Mutations in a minibinder modelled against a virulence factor domain-containing protein

The starting design was a helical minibinder of 72 residues, modelled against a virulence factor domain-containing protein from the FCB group of bacteria. The structures were computed rather than measured, so every effect on binding is a prediction.

Target sequence: MIGMAEQTTYQVLYWREIPAQIRVYANSRPKSYQLPERFQLKIDRIAMEEGLANTDAYLEQWRWTDKATREGEPEKVAQQLIEELSSD

Starting binder sequence: SVKKNIKIMKKYVKKAKKLGTISPSKLHWMLEVVKDEPDVLKDKELRKEALKVLKKMPGKLGKMFVEEVEKN

Folding the sequences together gives this model.
């Protein structure tokens, strides 16, 4: 199967529409990558402003996307995703 | 990598100890890391300090983190 590129399964963790973490699967095992800290700070700021800290309403807004695939080795796919999500 | 995540977690635990609080998003990140990569807990300093600091903190997320750590 020379010429068939490696496919990496991944998910992105969001709070509402704000991304916070990337999970890629290497040998069926998840590996976690953090997005830049400004995303965590934004999430925390909104949660504080809306009085959500320590509430179920805060916790229930965390969601992992459905599994998706992208061509590339796991580490490179994670870096691509970080760059894309960070570029706005 | 497991080593990079250990470093980040140690930084968050150290800051939480100093401040007496931890941001919800950082704590949630640590919870998800322990779920996905429990090997971070092979670092005994991290495991010991994380439990020590977060057991003293109120809140559901802290309890969830401590429970997850204690499974491993």
């Amino acid at each position: 199967m020379i010429g068939m590129a490696e496919q990496t399964t991944y998910q992105v963790l969001y709070w509402r529409e704000i991304p916070a973490q990337i999970r890629v699967y290497a040998n069926s095992r998840p590996k976690s990558y953090q997005l830049p800290e400004r995303f965590q700070l934004k999430i925390d700021r909104i949660a504080m402003e809306e009085g959500l800290a320590n509430t179920d309403a805060y916790l229930e807004q965390w969601r992992w996307t459905d599994k998706a695939t992208r061509e590339g080795e796991p580490e490179k796919v994670a870096q691509q995703l970080i760059e894309e999500l960070s570029s706005d | 990598s497991v080593k990079k995540n250990i470093k980040i977690m140690k930084k968050y635990v150290k800051k939480a100890k100093k401040l007496g609080t931890i941001s919800p998003s950082k704590l949630h990140w640590m919870l998800e890391v322990v779920k996905d990569e429990p090997d971070v807990l092979k670092d005994k300093e991290l495991r010991k300090e994380a439990l020590k600091v977060l057991k003293k903190m109120p809140g559901k997320l802290g309890k969830m983190f401590v429970e997850e750590v204690e499974k491993n």

The binder's second helix lay across the target's strands and adjoining helices. At one end, S23 and S25 hydrogen-bonded to target D44. Further along, H28, W29 and E32 met the strands, and D36 paired with target R23. The first helix contributed hydrogen bonds from N5 and Y12, while K60 and L61 in the fifth helix rested against target L59.

Each mutant was compared with the template, meaning the best design up to that point. Residues belong to the binder unless marked as the target's.

1. A50→M lowered predicted affinity sharply, and the template was kept. A50, in the fourth helix, had no consistent contact with the target, and the mutant could not be placed reliably. Interface contacts did not explain the loss, although the larger methionine may have disturbed the binder's own packing.

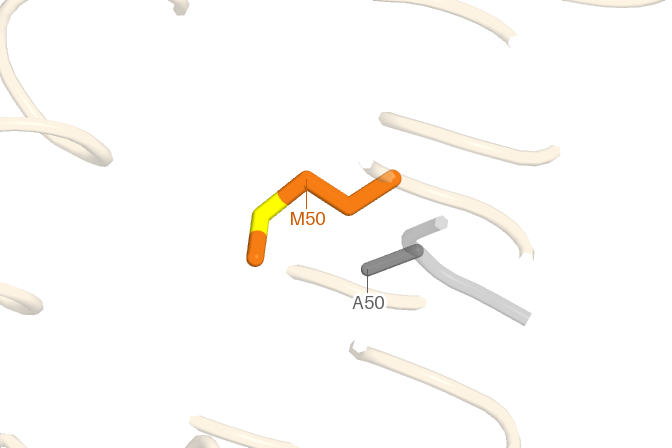
A50→M, with no target residue near enough to draw; close-ups show old side chains in gray, new ones in orange and target residues in blue. Here and below, any dashes link polar atoms that lie close in one sampled model; some don't hold up in repeat predictions, and the text doesn't count them.

2. With S25→R and K60→I, predicted affinity fell steeply and the binding mode became uncertain. S25 had nestled among target Q40, I43 and W62, with hydrogen bonds to target Q40, D44 and Y58. Arginine was probably too large for that space. Isoleucine also could not keep the salt bridge from K60 to target D56, so either mutation may have been responsible.

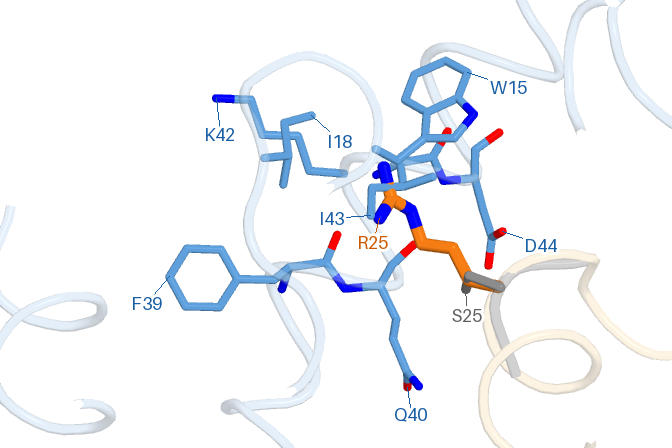
S25→R, with the mutant laid onto the template's pose, near target Q40, I43 and D44.

3. W29→F raised predicted affinity, and the mutant became the template. Phenylalanine, in the middle of the second helix, lay against target Q21 and Q34 just as tryptophan had. Elsewhere, H28 gained contact with target L13, and S1 and D36 formed hydrogen bonds to target S32. The smaller ring may have let the helix settle more closely onto the strands.

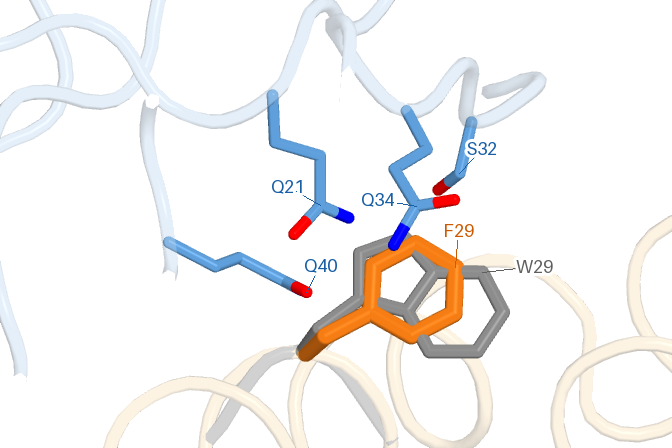
W29→F beside target Q21, S32, Q34 and Q40.

4. Predicted affinity rose with S1→A and Y12→W, and both were carried forward. At the N terminus, alanine exchanged a hydrogen bond to the backbone of target S32 for contact with target Y33. In the first helix, tryptophan lay against target Q34 and Q40, to which tyrosine had hydrogen-bonded. S25 and K26 also fitted more snugly against target I43 and E37, respectively. Nonpolar contact may have outweighed exposed hydrogen bonds, which compete with water, but neither mutation was tested alone.

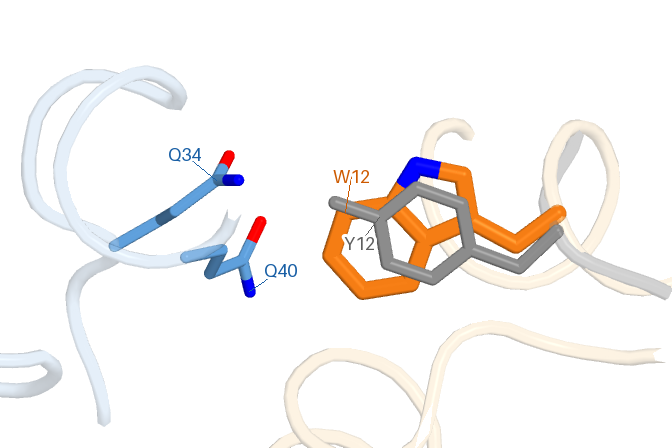
Y12→W beside target Q34 and Q40.

5. P24→K with K26→Q caused a large fall in predicted affinity, leaving no dependable model of the complex. P24 had rested on target Y58, and K26 had formed a salt bridge with target E37. Proline suits the first turn of a helix and may have steadied its neighbour S25, while neutral glutamine could not supply the charge of lysine. The template was unchanged.

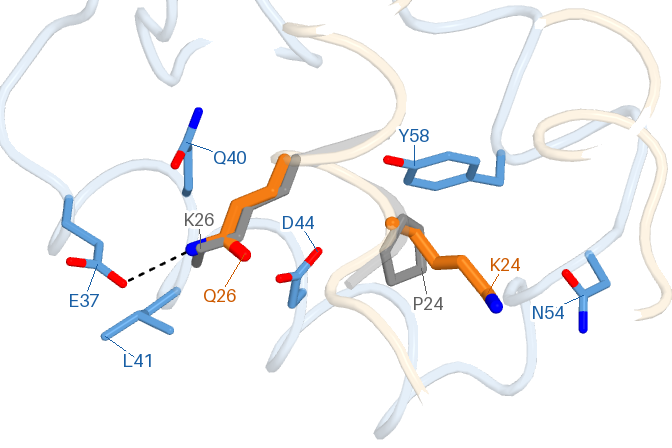
P24→K and K26→Q near target E37, Q40, D44 and Y58.

6. For S23→E and K60→Q, predicted affinity fell far below the template's, and the binder adopted a different pose. S23, in the loop before the second helix, had hydrogen-bonded to target D44, whereas E23 lay by target Q21, S32 and Q34. K60 had paired with target D56, whereas Q60 touched target A53 and Y58 and bonded to target D44 through its backbone. Repulsion between glutamate and target D44, loss of the salt bridge, or both could have displaced the binder.

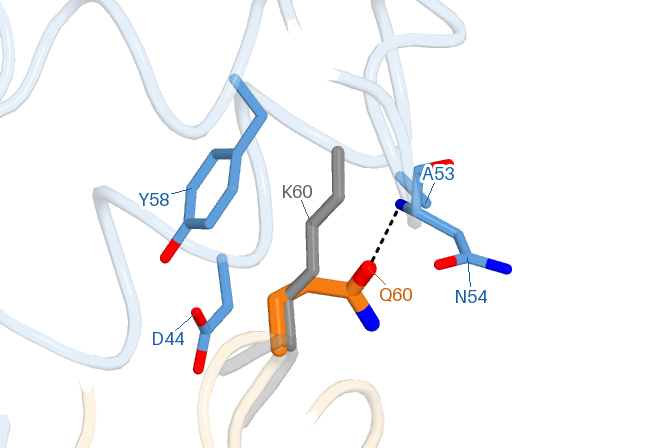
K60→Q, with the template laid onto the mutant's pose, near target D44, A53, N54 and Y58.

7. The single mutation E32→D sent predicted affinity down sharply, and the mutant found no well-defined position on the target. E32, in the second helix, had formed a salt bridge with target R23 and both touched and hydrogen-bonded to target W64. Aspartate has the same charge but is one methylene shorter, which suggested that reach mattered here. It is also less favourable in a helix.

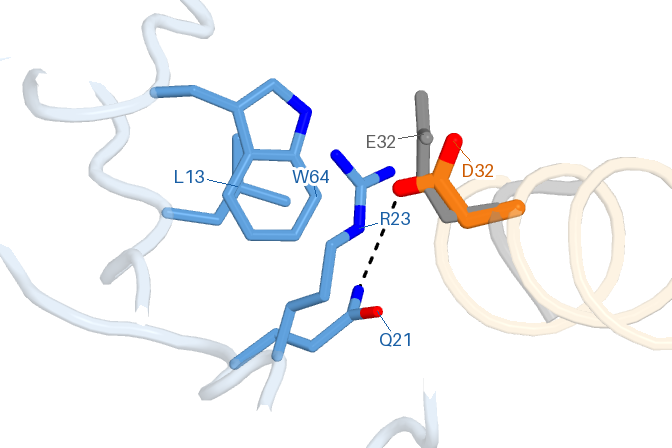
E32→D near target L13, Q21, R23 and W64.

8. K26→L and E37→D together brought a steep fall in predicted affinity, with no trustworthy placement. Leucine could not reproduce the salt bridge from K26 to target E37. The binder's own E37, in the loop after the second helix, had lain along target K31 and bonded to the backbone of target S32, and aspartate may have been too short to do so. The two effects could not be separated.

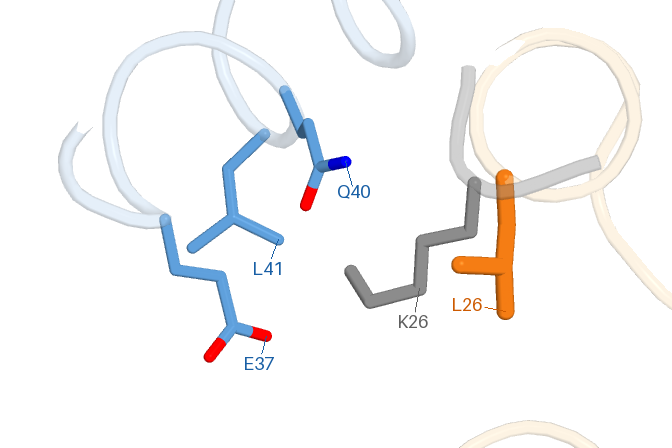
K26→L, with the mutant laid onto the template's pose, near target E37, Q40 and L41.

9. I8→L with E32→Q gave a rise in predicted affinity, and this mutant replaced the template. In the first helix, isoleucine had only grazed target Q34, while leucine sat firmly against it. Q32 gave up the salt bridge to target R23 but kept its interactions with target W64 and added contact with target Q21. F29 also reached target Y33. Neither mutation could be credited alone, but the contrast with E32→D suggested that length mattered more than charge at position 32.

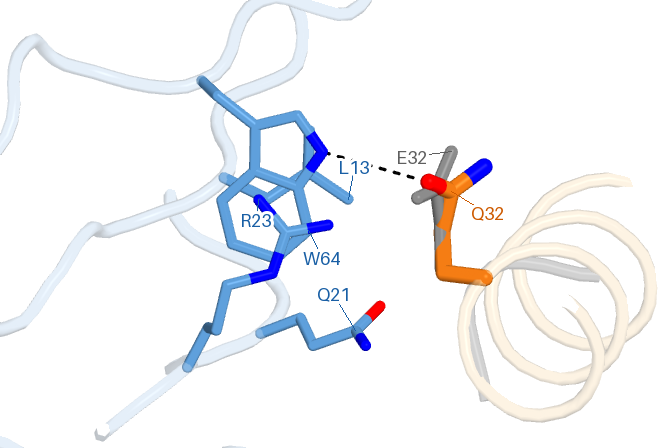
E32→Q near target L13, Q21, R23 and W64.

10. Predicted affinity fell markedly with S23→T and D36→N. Threonine kept the hydrogen bond to target D44 and pressed against that residue. At the far end of the second helix, asparagine stayed on target P30 but traded the salt bridge with target R23 for hydrogen bonds to target Q21, R23 and S32. K26, F29 and Q32 each lost a packing contact. With position 32 already neutral, the charge of D36 may have been hard to spare, though threonine's extra methyl could also have shifted the helix.

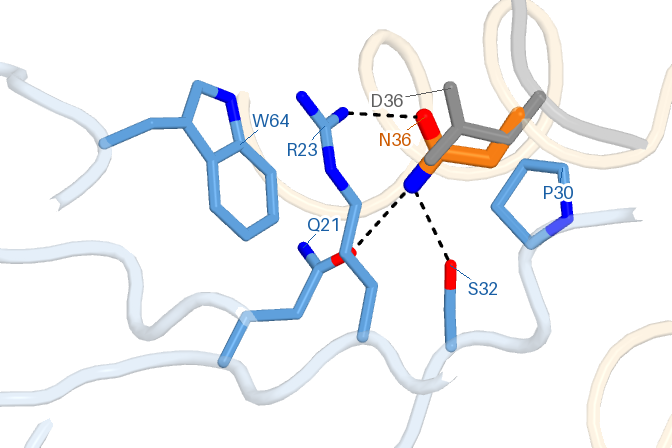
D36→N near target Q21, R23, P30 and S32.

11. H28→N and V33→M, both in the second helix, reduced predicted affinity greatly. Histidine had spanned target L13 and W62, but asparagine reached only the tryptophan. Valine had brushed target Q21 and S32, and methionine merely brushed the latter. Packing by S25, K26 and F29 also diminished. The imidazole ring may have filled this hydrophobic patch better than an amide, while the longer methionine added no useful contact.

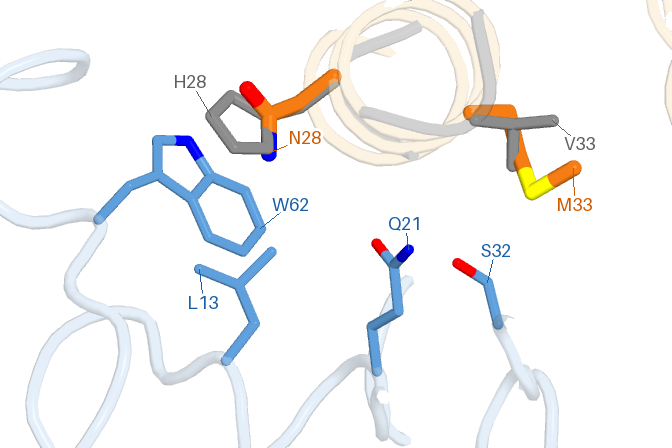
H28→N and V33→M near target L13, Q21, S32 and W62.

12. A large fall in predicted affinity followed V33→S and D36→Y, and the modelled arrangement was unreliable. V33 had been marginal to the interface, but D36 had paired with target R23 and touched target P30. Tyrosine removed that charge and added bulk. As in mutant 10, loss of the salt bridge was a plausible cause, although serine might also have weakened the helix.

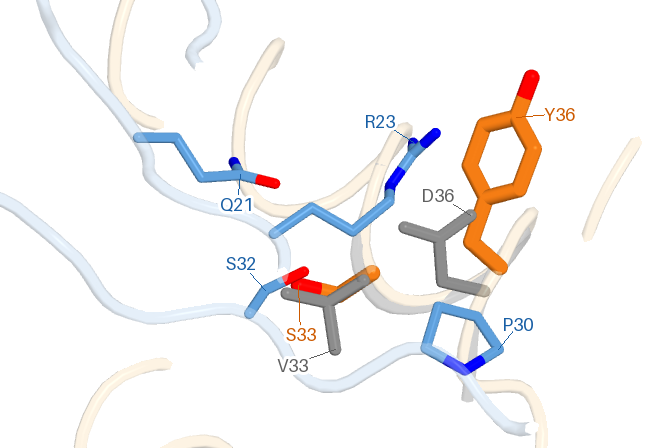
D36→Y and V33→S near target Q21, R23, P30 and S32.

13. Under K26→R and H28→Q, predicted affinity fell substantially. Arginine preserved the salt bridge to target E37 but lost lysine's close packing against it. Glutamine, like asparagine in mutant 11, touched target W62 and missed target L13. A1 regained a contact with target Y33 that had lapsed in the template. The pattern again suggested a role for the ring at position 28, though arginine may have shared in the loss.

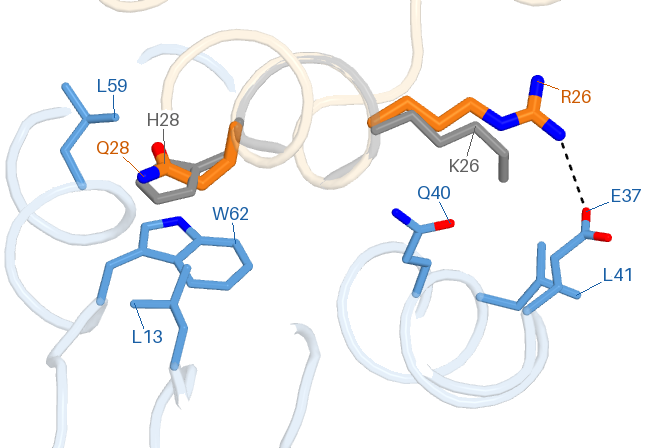
K26→R and H28→Q near target L13, E37, Q40 and W62.

14. S23→M with P24→I left predicted affinity much lower. Methionine touched target Q40, L41 and D44 but lacked serine's hydrogen bond to the aspartate. Isoleucine contacted target A53 and Y58 and bonded to target D44 through its backbone, while D36 bonded to target S32. However, S25 lost its contact with target I43 and its bond to target Y58, and H28 left target L13. The added bulk probably unseated the start of the helix.

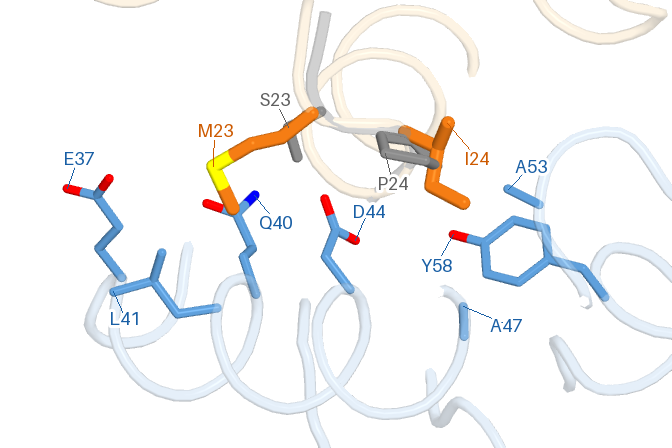
P24→I and S23→M near target Q40, L41, D44, A53 and Y58.

15. Predicted affinity dropped steeply for N5→L and P24→K, whose position on the target was poorly defined. N5, in the first helix, had hydrogen-bonded to the backbone of target S32, which a leucine side chain cannot do. P24 had lain against target Y58. Every mutant lacking this proline fared badly, consistent with a structural role, but each carried a second mutation.

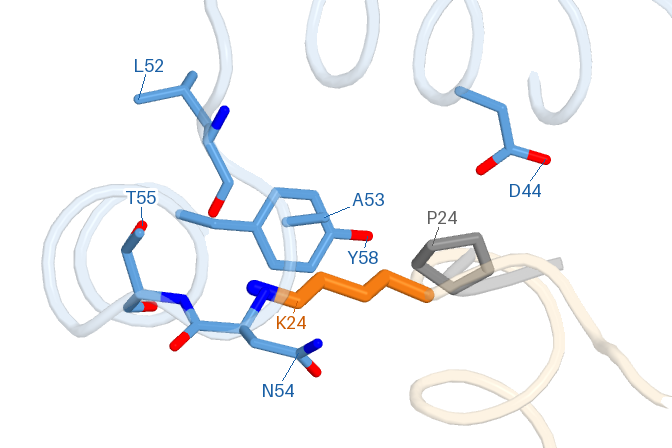
P24→K, with the mutant laid onto the template's pose, near target D44, A53, N54 and Y58.

16. L8→N produced a large fall in predicted affinity. Asparagine hydrogen-bonded to target Q34 where leucine had lain against it. A1 touched target Y33, but F29 lost contact with that residue and K26 no longer lay closely along target E37. A nonpolar side chain at position 8 therefore seemed to support the neighbouring interface better than an added hydrogen bond.

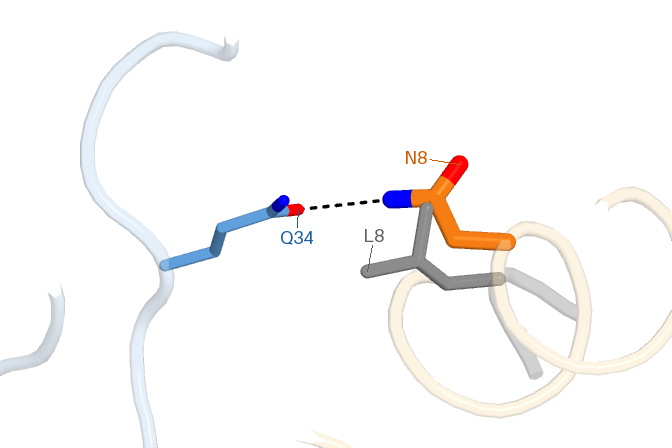
L8→N beside target Q34.

The best design overall was mutant 9, which carried S1→A, I8→L, Y12→W, W29→F and E32→Q. Its predicted affinity was far above that of the starting design, and its interface was modelled with confidence.

Final binder sequence: AVKKNIKLMKKWVKKAKKLGTISPSKLHFMLQVVKDEPDVLKDKELRKEALKVLKKMPGKLGKMFVEEVEKN

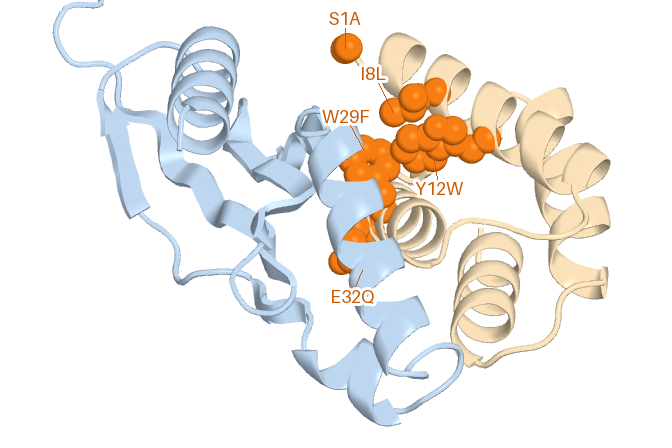
The final complex, with the target in pale blue, the binder in pale orange and side chains that differ from the start as orange spheres.

The predictions favoured a binder whose second helix carried most of the interface, beginning with small serines at positions 23 and 25 bonded to target D44 and a proline between them against target Y58. Along the strands, they favoured histidine at 28 over target L13 and W62, phenylalanine at 29 against target Q21, Y33 and Q34, and a side chain of glutamine's length at 32 to reach target W64. Leucine at 8 and tryptophan at 12 gave target Q34 nonpolar cover.

The favoured design also kept salt bridges from K26, D36 and K60 to target E37, R23 and D56, respectively, and hydrogen bonds from N5 and E37 to the backbone of target S32. Many of these preferences rested on paired mutations and remained tentative. The predictions argued against bulk at positions 23 to 25, amides at 28, loss of those salt bridges and, most directly, aspartate at 32, asparagine at 8 and methionine at 50.